Swapping side chains on a minibinder for a DUF493 protein

The target is a DUF493 domain-containing protein from Bacteroidota.

Target sequence: MRATFGWPVLIFGLSQAQPSMTPQDDAKREQLRAQLNDTHTWPCVFKFKFIMPSKPENEATLRAIFGQQATFQIRDSKKGSYRAVTVDEKVEGPDDIFARYEAAATIPGILSL

Starting binder: SPRSSFLRIRQAFLDRADEFFDKADEGGAEEVKKELLRFLRSIAPSTPGFFDFFREQLLEVIE

Backbone model:
Amino acid sequence: MRATFGWPVLIFGLSQAQPSMTPQDDAKREQLRAQLNDTHTWPCVFKFKFIMPSKPENEATLRAIFGQQATFQIRDSKKGSYRAVTVDEKVEGPDDIFARYEAAATIPGILSL
Amino acid sequence: SPRSSFLRIRQAFLDRADEFFDKADEGGAEEVKKELLRFLRSIAPSTPGFFDFFREQLLEVIE
């Protein structure tokens, strides 16, 4: 599936795929920016959520994306193949949120929420 | 209010991701994504403004 804008950065992640910056993607990114600005006051603590393969390098990559003050909660799937990760981090606005999701999208098999 | 509804829907979405999470053991995070898209489709009639943000993804839900 090609990357499309809406809540894909916030909801579905873009593992293995590069974001496309078409005019349609720009418009959807700006719609999401407007929605984030309408529903939040900056700065604020934003809750990121990810589901990813449980490989140790994936956790290390994810931790390196966020600042030292971010807090992590991690849960293993029943068979242990996947991790659900919640990250609470203070962000200054939508661009911080986009940057975190874009960096996390480099993790193969990740779903970003 | 629309603002309050958006935040509440996101929280419900995150809660459903936790509910579906173990499906990742069966076929990866894509299985969780499929269930989340089905959930979004099921609430679309009562949340049309929220549905517009996810229109493309909702139309691509795998049967």

Every structure and binding change here is a computer prediction, not a laboratory observation.

Would swapping the binder's glycine 28 to methionine, lysine 33 to tyrosine and phenylalanine 54 to serine make binding worse or better?

Result: Far worse, by prediction, so the starting binder remains the reference. Ser54 gives up the phenylalanine's packing on target Trp7, Tyr33 trades target Phe12 for Val9 and Leu14, and Met28 adds little. The binder shifts, and its Asp25 loses hydrogen bonds to the target's Ser77 and Lys78.

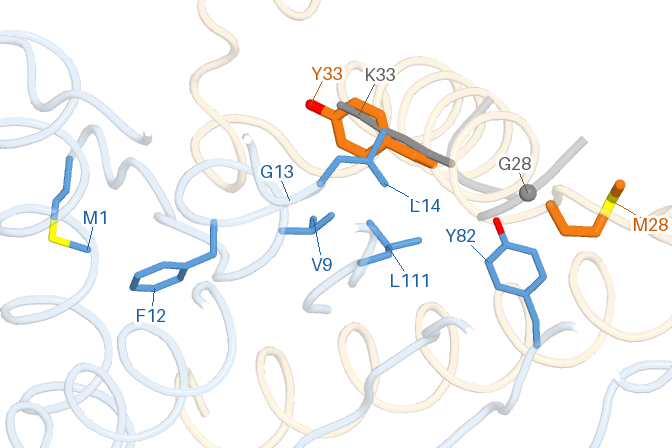
Lysine 33 to tyrosine and glycine 28 to methionine near target Phe12, Tyr82 and Leu111, with old side chains gray, new ones orange and the target blue. Here and below, any dashes link polar atoms that lie close in one sampled model; the discussion ignores those that don't recur across predictions.

How does swapping leucine 14 to phenylalanine, glutamate 60 to arginine and glutamate 63 to glutamine alter recognition of the target?

Result: Predicted recognition improves, and this mutant becomes the reference, with all three swaps. In the first helix, Phe14 meets the same target residues as leucine did, Lys47, Lys49 and Leu113, but a broad ring may cover the lysines' hydrocarbon stems better. At the previously unengaged tail, Gln63 reaches target Trp7 and Arg60 brushes Tyr101 and Glu102. No single swap can claim the gain.

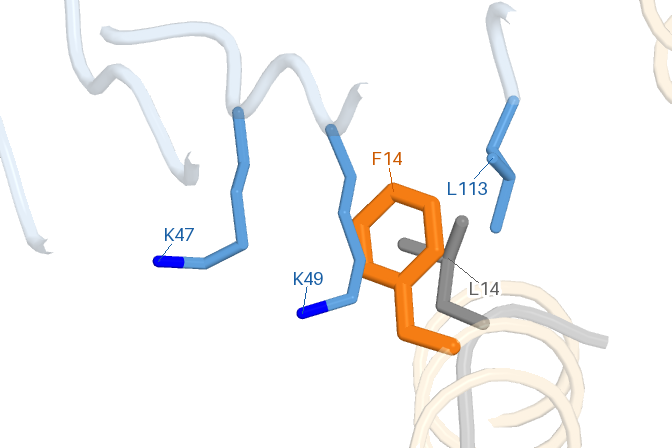
Leucine 14 to phenylalanine beside target Lys47, Lys49 and Leu113.

What happens to complex formation with alanine 24 to isoleucine, glycine 49 to arginine and phenylalanine 50 to glutamate?

Result: It is predicted to be disfavoured. Ile24 rests on target Tyr82, as alanine did. In the third helix, the backbone hydrogen bond to target Gln35 passes from position 49 to Glu50, and Arg49 finds no lasting partner. These modest changes leave the cause unclear.

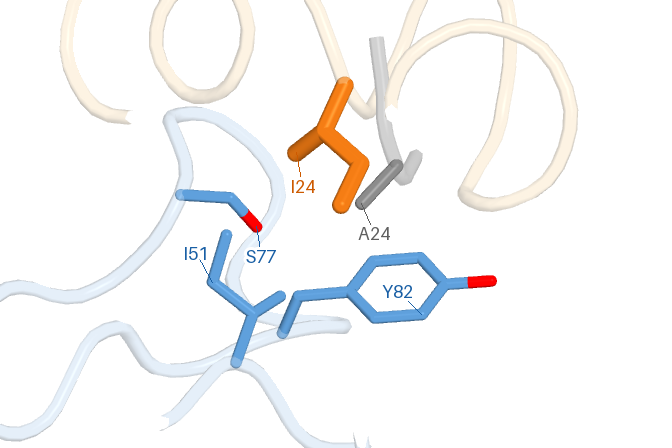
Alanine 24 to isoleucine with target Ile51, Ser77 and Tyr82.

Is a mutant with phenylalanine 14 to lysine, glutamine 57 to asparagine and glutamine 63 to asparagine an improvement or a regression?

Result: A predicted regression. Lys14 keeps only target Lys49 of the ring's partners, and puts a positive charge beside it, probably a poor match. The shorter asparagines lose the glutamines' packing on target Tyr101 and Trp7.

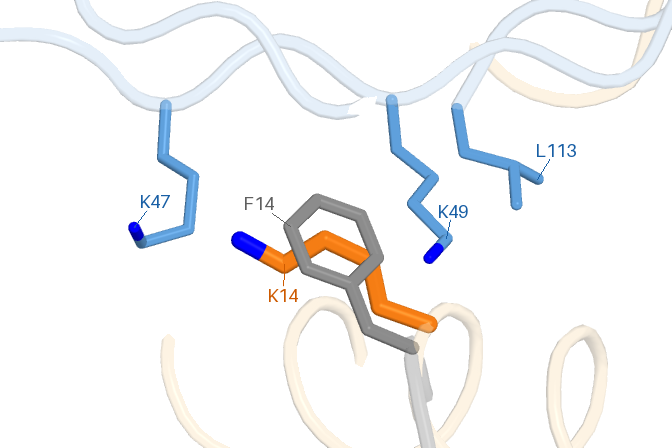
Phenylalanine 14 to lysine beside target Lys47, Lys49 and Leu113.

Would phenylalanine 6 to threonine, phenylalanine 21 to isoleucine, alanine 24 to phenylalanine and lysine 33 to isoleucine weaken or strengthen binding?

Result: Modelled binding is much weaker. Binder Phe21 lies across a broad patch of target strands and loop, and isoleucine no longer reaches Arg75, Asp76 or Arg83 there. Thr6 loses target His40, while Ile33 keeps Leu111. Phe24 adds target Ile51, apparently too little compensation.

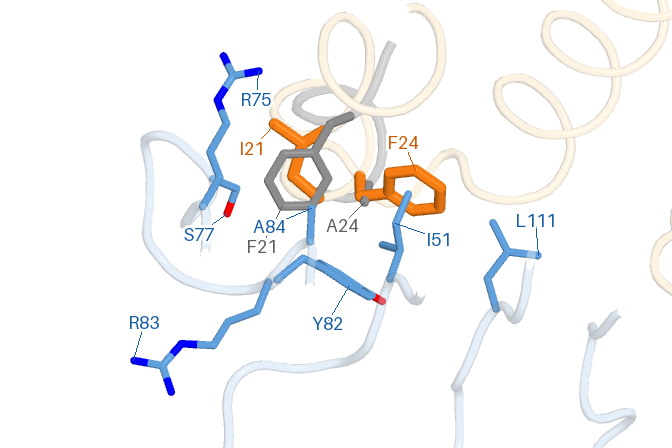
Phenylalanine 21 to isoleucine and alanine 24 to phenylalanine among target Ile51, Arg75, Tyr82 and Arg83.

How does recognition respond to leucine 36 to glutamine, glutamate 56 to glutamine, arginine 60 to glutamine and isoleucine 62 to phenylalanine?

Result: It is predicted to be about unchanged, and the reference stays. Gln36 loosens the packing on target Leu113, and neutral Gln56 loses the salt bridge to target Lys28. Meanwhile, Gln60 hydrogen bonds to the target's Ile110 backbone and Phe62 settles against its Leu32, Phe98, Tyr101 and Glu102. Gains and losses may cancel.

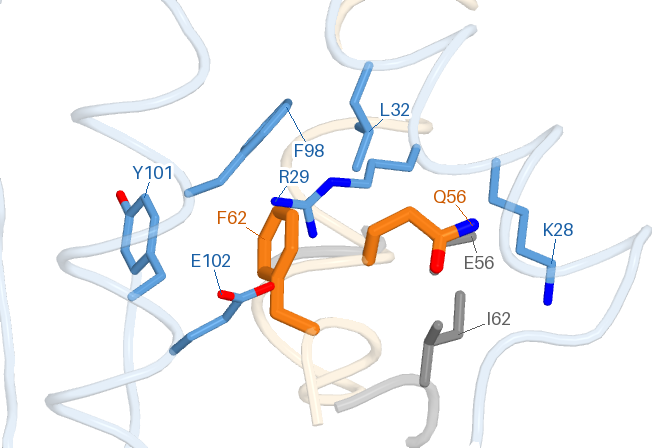
Isoleucine 62 to phenylalanine and glutamate 56 to glutamine near target Lys28, Leu32 and Phe98, with the old binder overlaid on the new pose.

What is the outlook for the complex with arginine 10 to histidine, alanine 17 to leucine, glutamate 26 to lysine and glycine 28 to serine?

Result: Its formation is predicted to be strongly disfavoured, and no reliable arrangement emerges. In the reference, binder Arg10 packs on target Phe46 and hydrogen bonds to Tyr101 and the backbones of Lys47 and Leu113, a span histidine probably cannot match. Lys26 also reverses a charge that paired with target Lys79. Any structural explanation remains a guess.

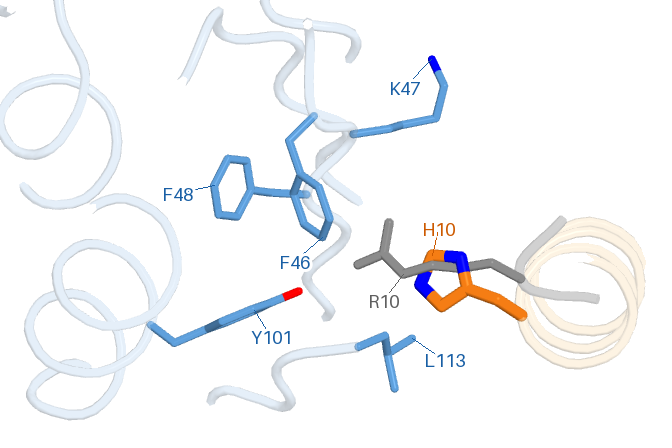
Arginine 10 to histidine with target Phe46, Lys47, Tyr101 and Leu113.

Do aspartate 18 to asparagine, alanine 24 to methionine and aspartate 25 to asparagine improve on the reference or set it back?

Result: A large predicted setback. Asn18 still hydrogen bonds to target Lys49 and Arg75, but the salt bridges are gone. Asn25 loses the aspartate's whole network with the target loop from Ser77 to Ser81, while Met24 keeps Tyr82. Asparagine nearly matches aspartate in shape, suggesting that this lysine-rich surface wants the negative charge.

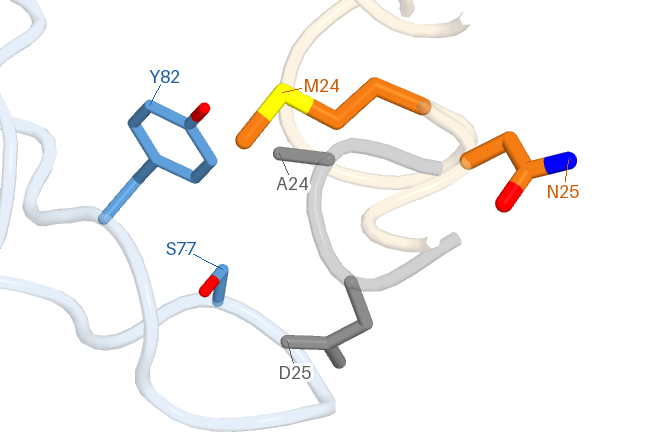
Aspartate 25 to asparagine and alanine 24 to methionine near target Ser77 and Tyr82, with the old binder overlaid on the new pose.

Would arginine 10 to lysine, phenylalanine 13 to leucine, alanine 24 to glycine and glycine 28 to arginine hurt binding or help it?

Result: They hurt it badly in the prediction. Lys10 keeps the charge but holds only target Lys47, and Leu13 falls away from target Leu113. Arg28 picks up target Tyr82 as Gly24 loses it, though glycine may also destabilise the first helix.

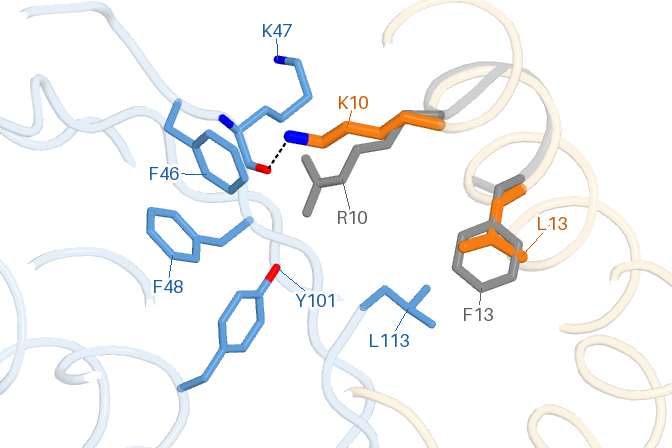
Arginine 10 to lysine and phenylalanine 13 to leucine near target Phe46, Lys47 and Leu113.

How do arginine 3 to glutamine, phenylalanine 14 to tryptophan, phenylalanine 21 to asparagine and isoleucine 62 to valine affect recognition?

Result: Predicted recognition worsens sharply. Gln3 hydrogen bonds to target Asp38, Val62 finds target Phe5, and Trp14 keeps the old ring's partners. Asn21 even adds hydrogen bonds to the target backbone at Arg75, Arg83 and Ala84. The contacts hardly explain the drop, but burying an amide may be a poor substitute for burying a ring.

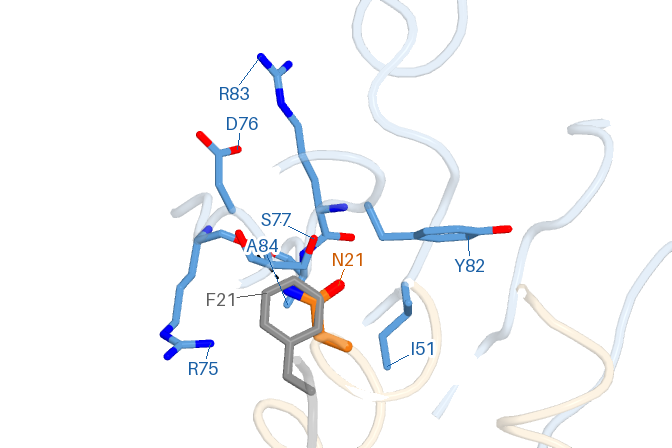
Phenylalanine 21 to asparagine among target Ile51, Arg75, Arg83 and Ala84.

What do phenylalanine 6 to tyrosine, arginine 10 to glutamine, glutamine 57 to isoleucine and isoleucine 62 to alanine do to complex formation?

Result: They are predicted to leave it roughly unaffected, so none is kept. Tyr6 holds target His40 but not Thr39, and Gln10 retains only the bond to the target's Lys47 backbone. As the binder shifts, Ile57 packs on target Leu32, and Ala62 pairs backbone to backbone with target Gly109 and Ile110. Arg10 can therefore be replaced, perhaps because the tail compensates.

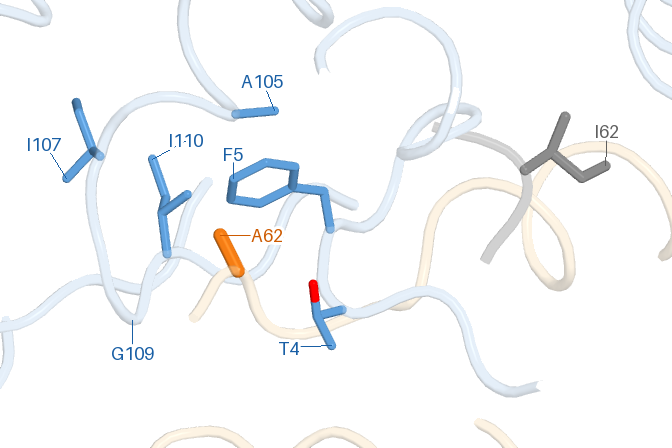
Isoleucine 62 to alanine near target Gly109 and Ile110, with the old binder overlaid on the new pose.

Is the combination of arginine 10 to glutamine, leucine 36 to isoleucine, phenylalanine 50 to histidine and phenylalanine 53 to tyrosine a step forward or back?

Result: A predicted step back. Gln10 again holds only target Lys47, Ile36 merely grazes Leu111 and Leu113, and His50 stays marginal. Tyr53 leaves the target's Leu32 and Leu36 for Gln31, possibly because its hydroxyl suits that greasy helix face poorly.

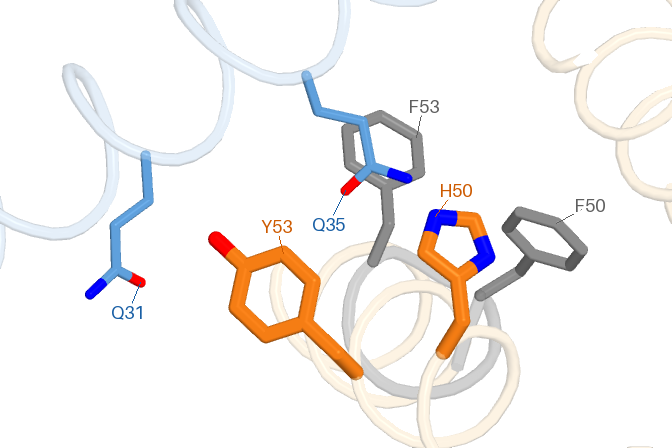
Phenylalanine 53 to tyrosine and phenylalanine 50 to histidine near target Gln31 and Gln35, with the old binder overlaid on the new pose.

Would phenylalanine 13 to isoleucine, alanine 17 to aspartate and phenylalanine 53 to isoleucine make a worse binder or a better one?

Result: A far worse one, computationally. Ile13 only skims target Leu113, and Ile53 loses target Leu32 and Leu36, suggesting that the rings' reach matters. Asp17 forms a salt bridge with target Lys49, but binder Asp18 loses its own, so the bridge merely moves.

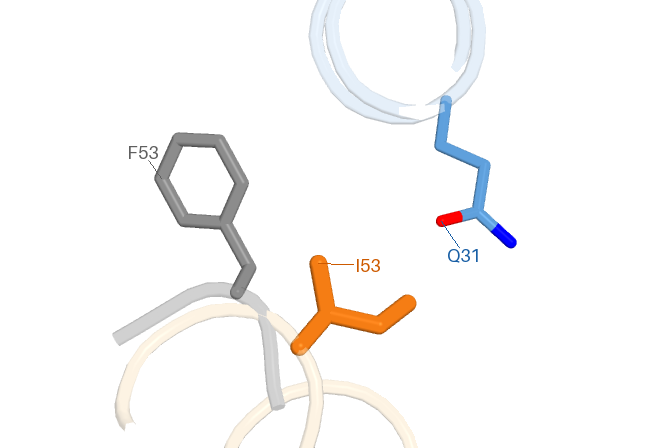
Phenylalanine 53 to isoleucine near target Gln31, with the old binder overlaid on the new pose.

How does recognition fare with arginine 3 to isoleucine, phenylalanine 14 to valine and lysine 33 to proline?

Result: It is predicted to worsen greatly, with no dependable placement for the binder. The old side chains packed on the target's Thr39, Lys47, Lys49, Leu113 and Leu111. Valine may be too small to replace the ring, and proline could break the second helix, but neither idea can be checked here.

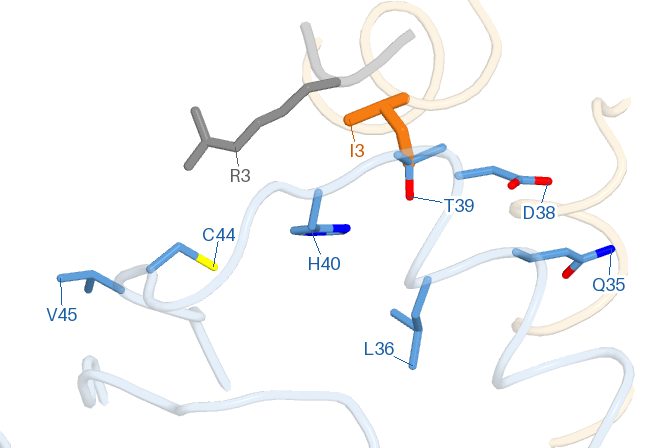
Arginine 3 to isoleucine near target Asp38, Thr39 and His40, with the mutant overlaid on the reference pose.

What follows for complex formation from arginine 10 to asparagine, alanine 29 to isoleucine and isoleucine 62 to methionine?

Result: It is predicted to be disfavoured. Short Asn10 loses the arginine's hydrogen bonds and just brushes target Lys47. Ile29 extends its packing from target Leu111 to Ile51 and Tyr82, but binder Val32 loses Ile51. Met62 remains peripheral, leaving seemingly little to offset the losses.

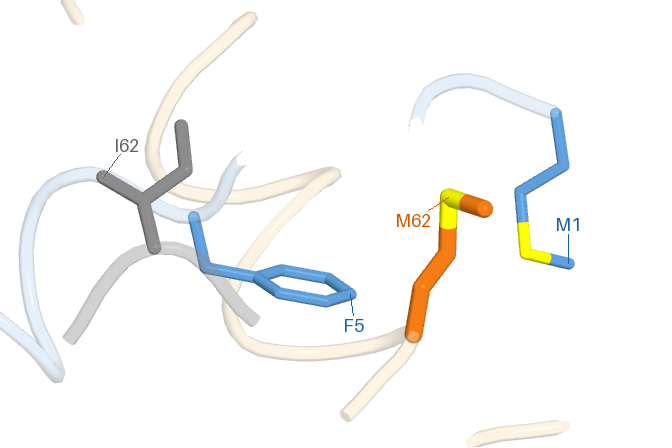
Isoleucine 62 to methionine near target Met1 and Phe5, with the old binder overlaid on the new pose.

Are alanine 24 to isoleucine, threonine 47 to histidine, aspartate 52 to glutamate and glutamine 57 to isoleucine an improvement or a regression?

Result: A predicted improvement, and all four swaps enter the reference. Ile57 keeps target Tyr101 and adds Ser112 and Leu113, a plausible hydrophobic gain. Ile24 stays on target Tyr82, His47 makes no lasting contact, and Glu52 drops a hydrogen bond to target Gln31. Both isoleucines appeared in earlier mutants that brought no gain, so context seems to matter.

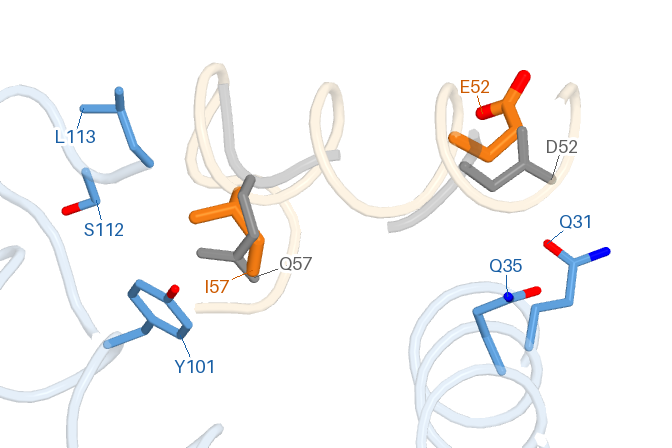
Glutamine 57 to isoleucine and aspartate 52 to glutamate with target Gln31, Tyr101, Ser112 and Leu113.

Would phenylalanine 14 to aspartate, lysine 33 to methionine, leucine 58 to histidine and arginine 60 to methionine make binding worse or better?

Result: Far worse, as modelled. Asp14 touches only target Lys49, without a salt bridge, and nearby binder Arg10 loses target Phe46, Lys47 and Tyr101. Met60 trades a bond to the target's Ile110 backbone for packing on Phe98 and Glu102. Met33 keeps target Leu111, and His58 finds no partner. Even beside lysines, position 14 seems to prefer hydrophobic bulk to charge.

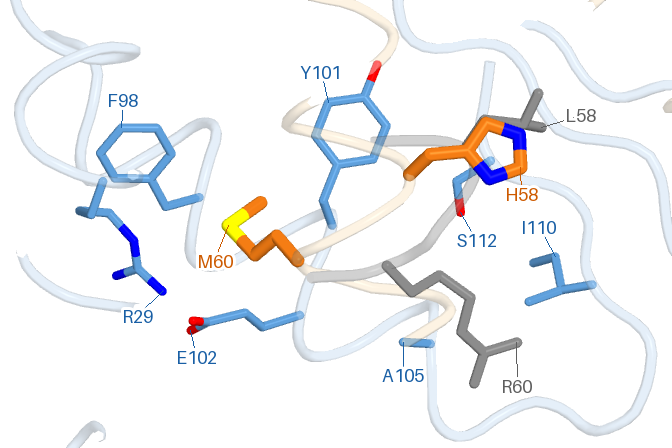
Arginine 60 to methionine and leucine 58 to histidine near target Phe98, Glu102 and Ile110.

The best design carries Phe14, Ile24, His47, Glu52, Ile57, Arg60 and Gln63. It is predicted to bind far better than the starting binder, with a confidently modelled interface.

Final binder: SPRSSFLRIRQAFFDRADEFFDKIDEGGAEEVKKELLRFLRSIAPSHPGFFEFFREILLRVIQ

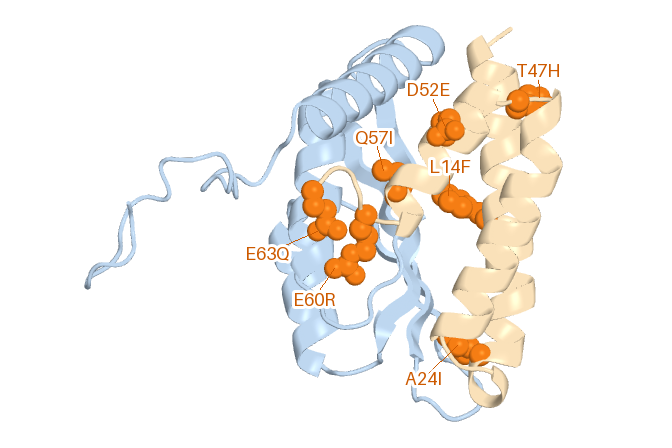
The final complex, with the target pale blue, the binder pale orange and the changed side chains as orange spheres.

What does this target want? Swaps always came in groups, so the lessons are inferences. Along the binder's first helix, the predictions favour phenylalanines at 13, 14 and 21, covering the target's Leu113, its Lys47 and Lys49, and its Ile51 and Tyr82 patch. They favour aspartates at 18 and 25, facing target Lys49, Arg75 and the Ser77 loop. Arginine is the safest choice at 10, though glutamine was tolerated in one setting.

In the third helix, they favour Phe53 against the target's Leu32 and Leu36 and, more tentatively, Ile57 against its Tyr101 and Leu113. The tail looks more forgiving. The things to avoid are shrinking those rings or making them polar, neutralising both aspartates, and probably putting glycine or proline inside a helix.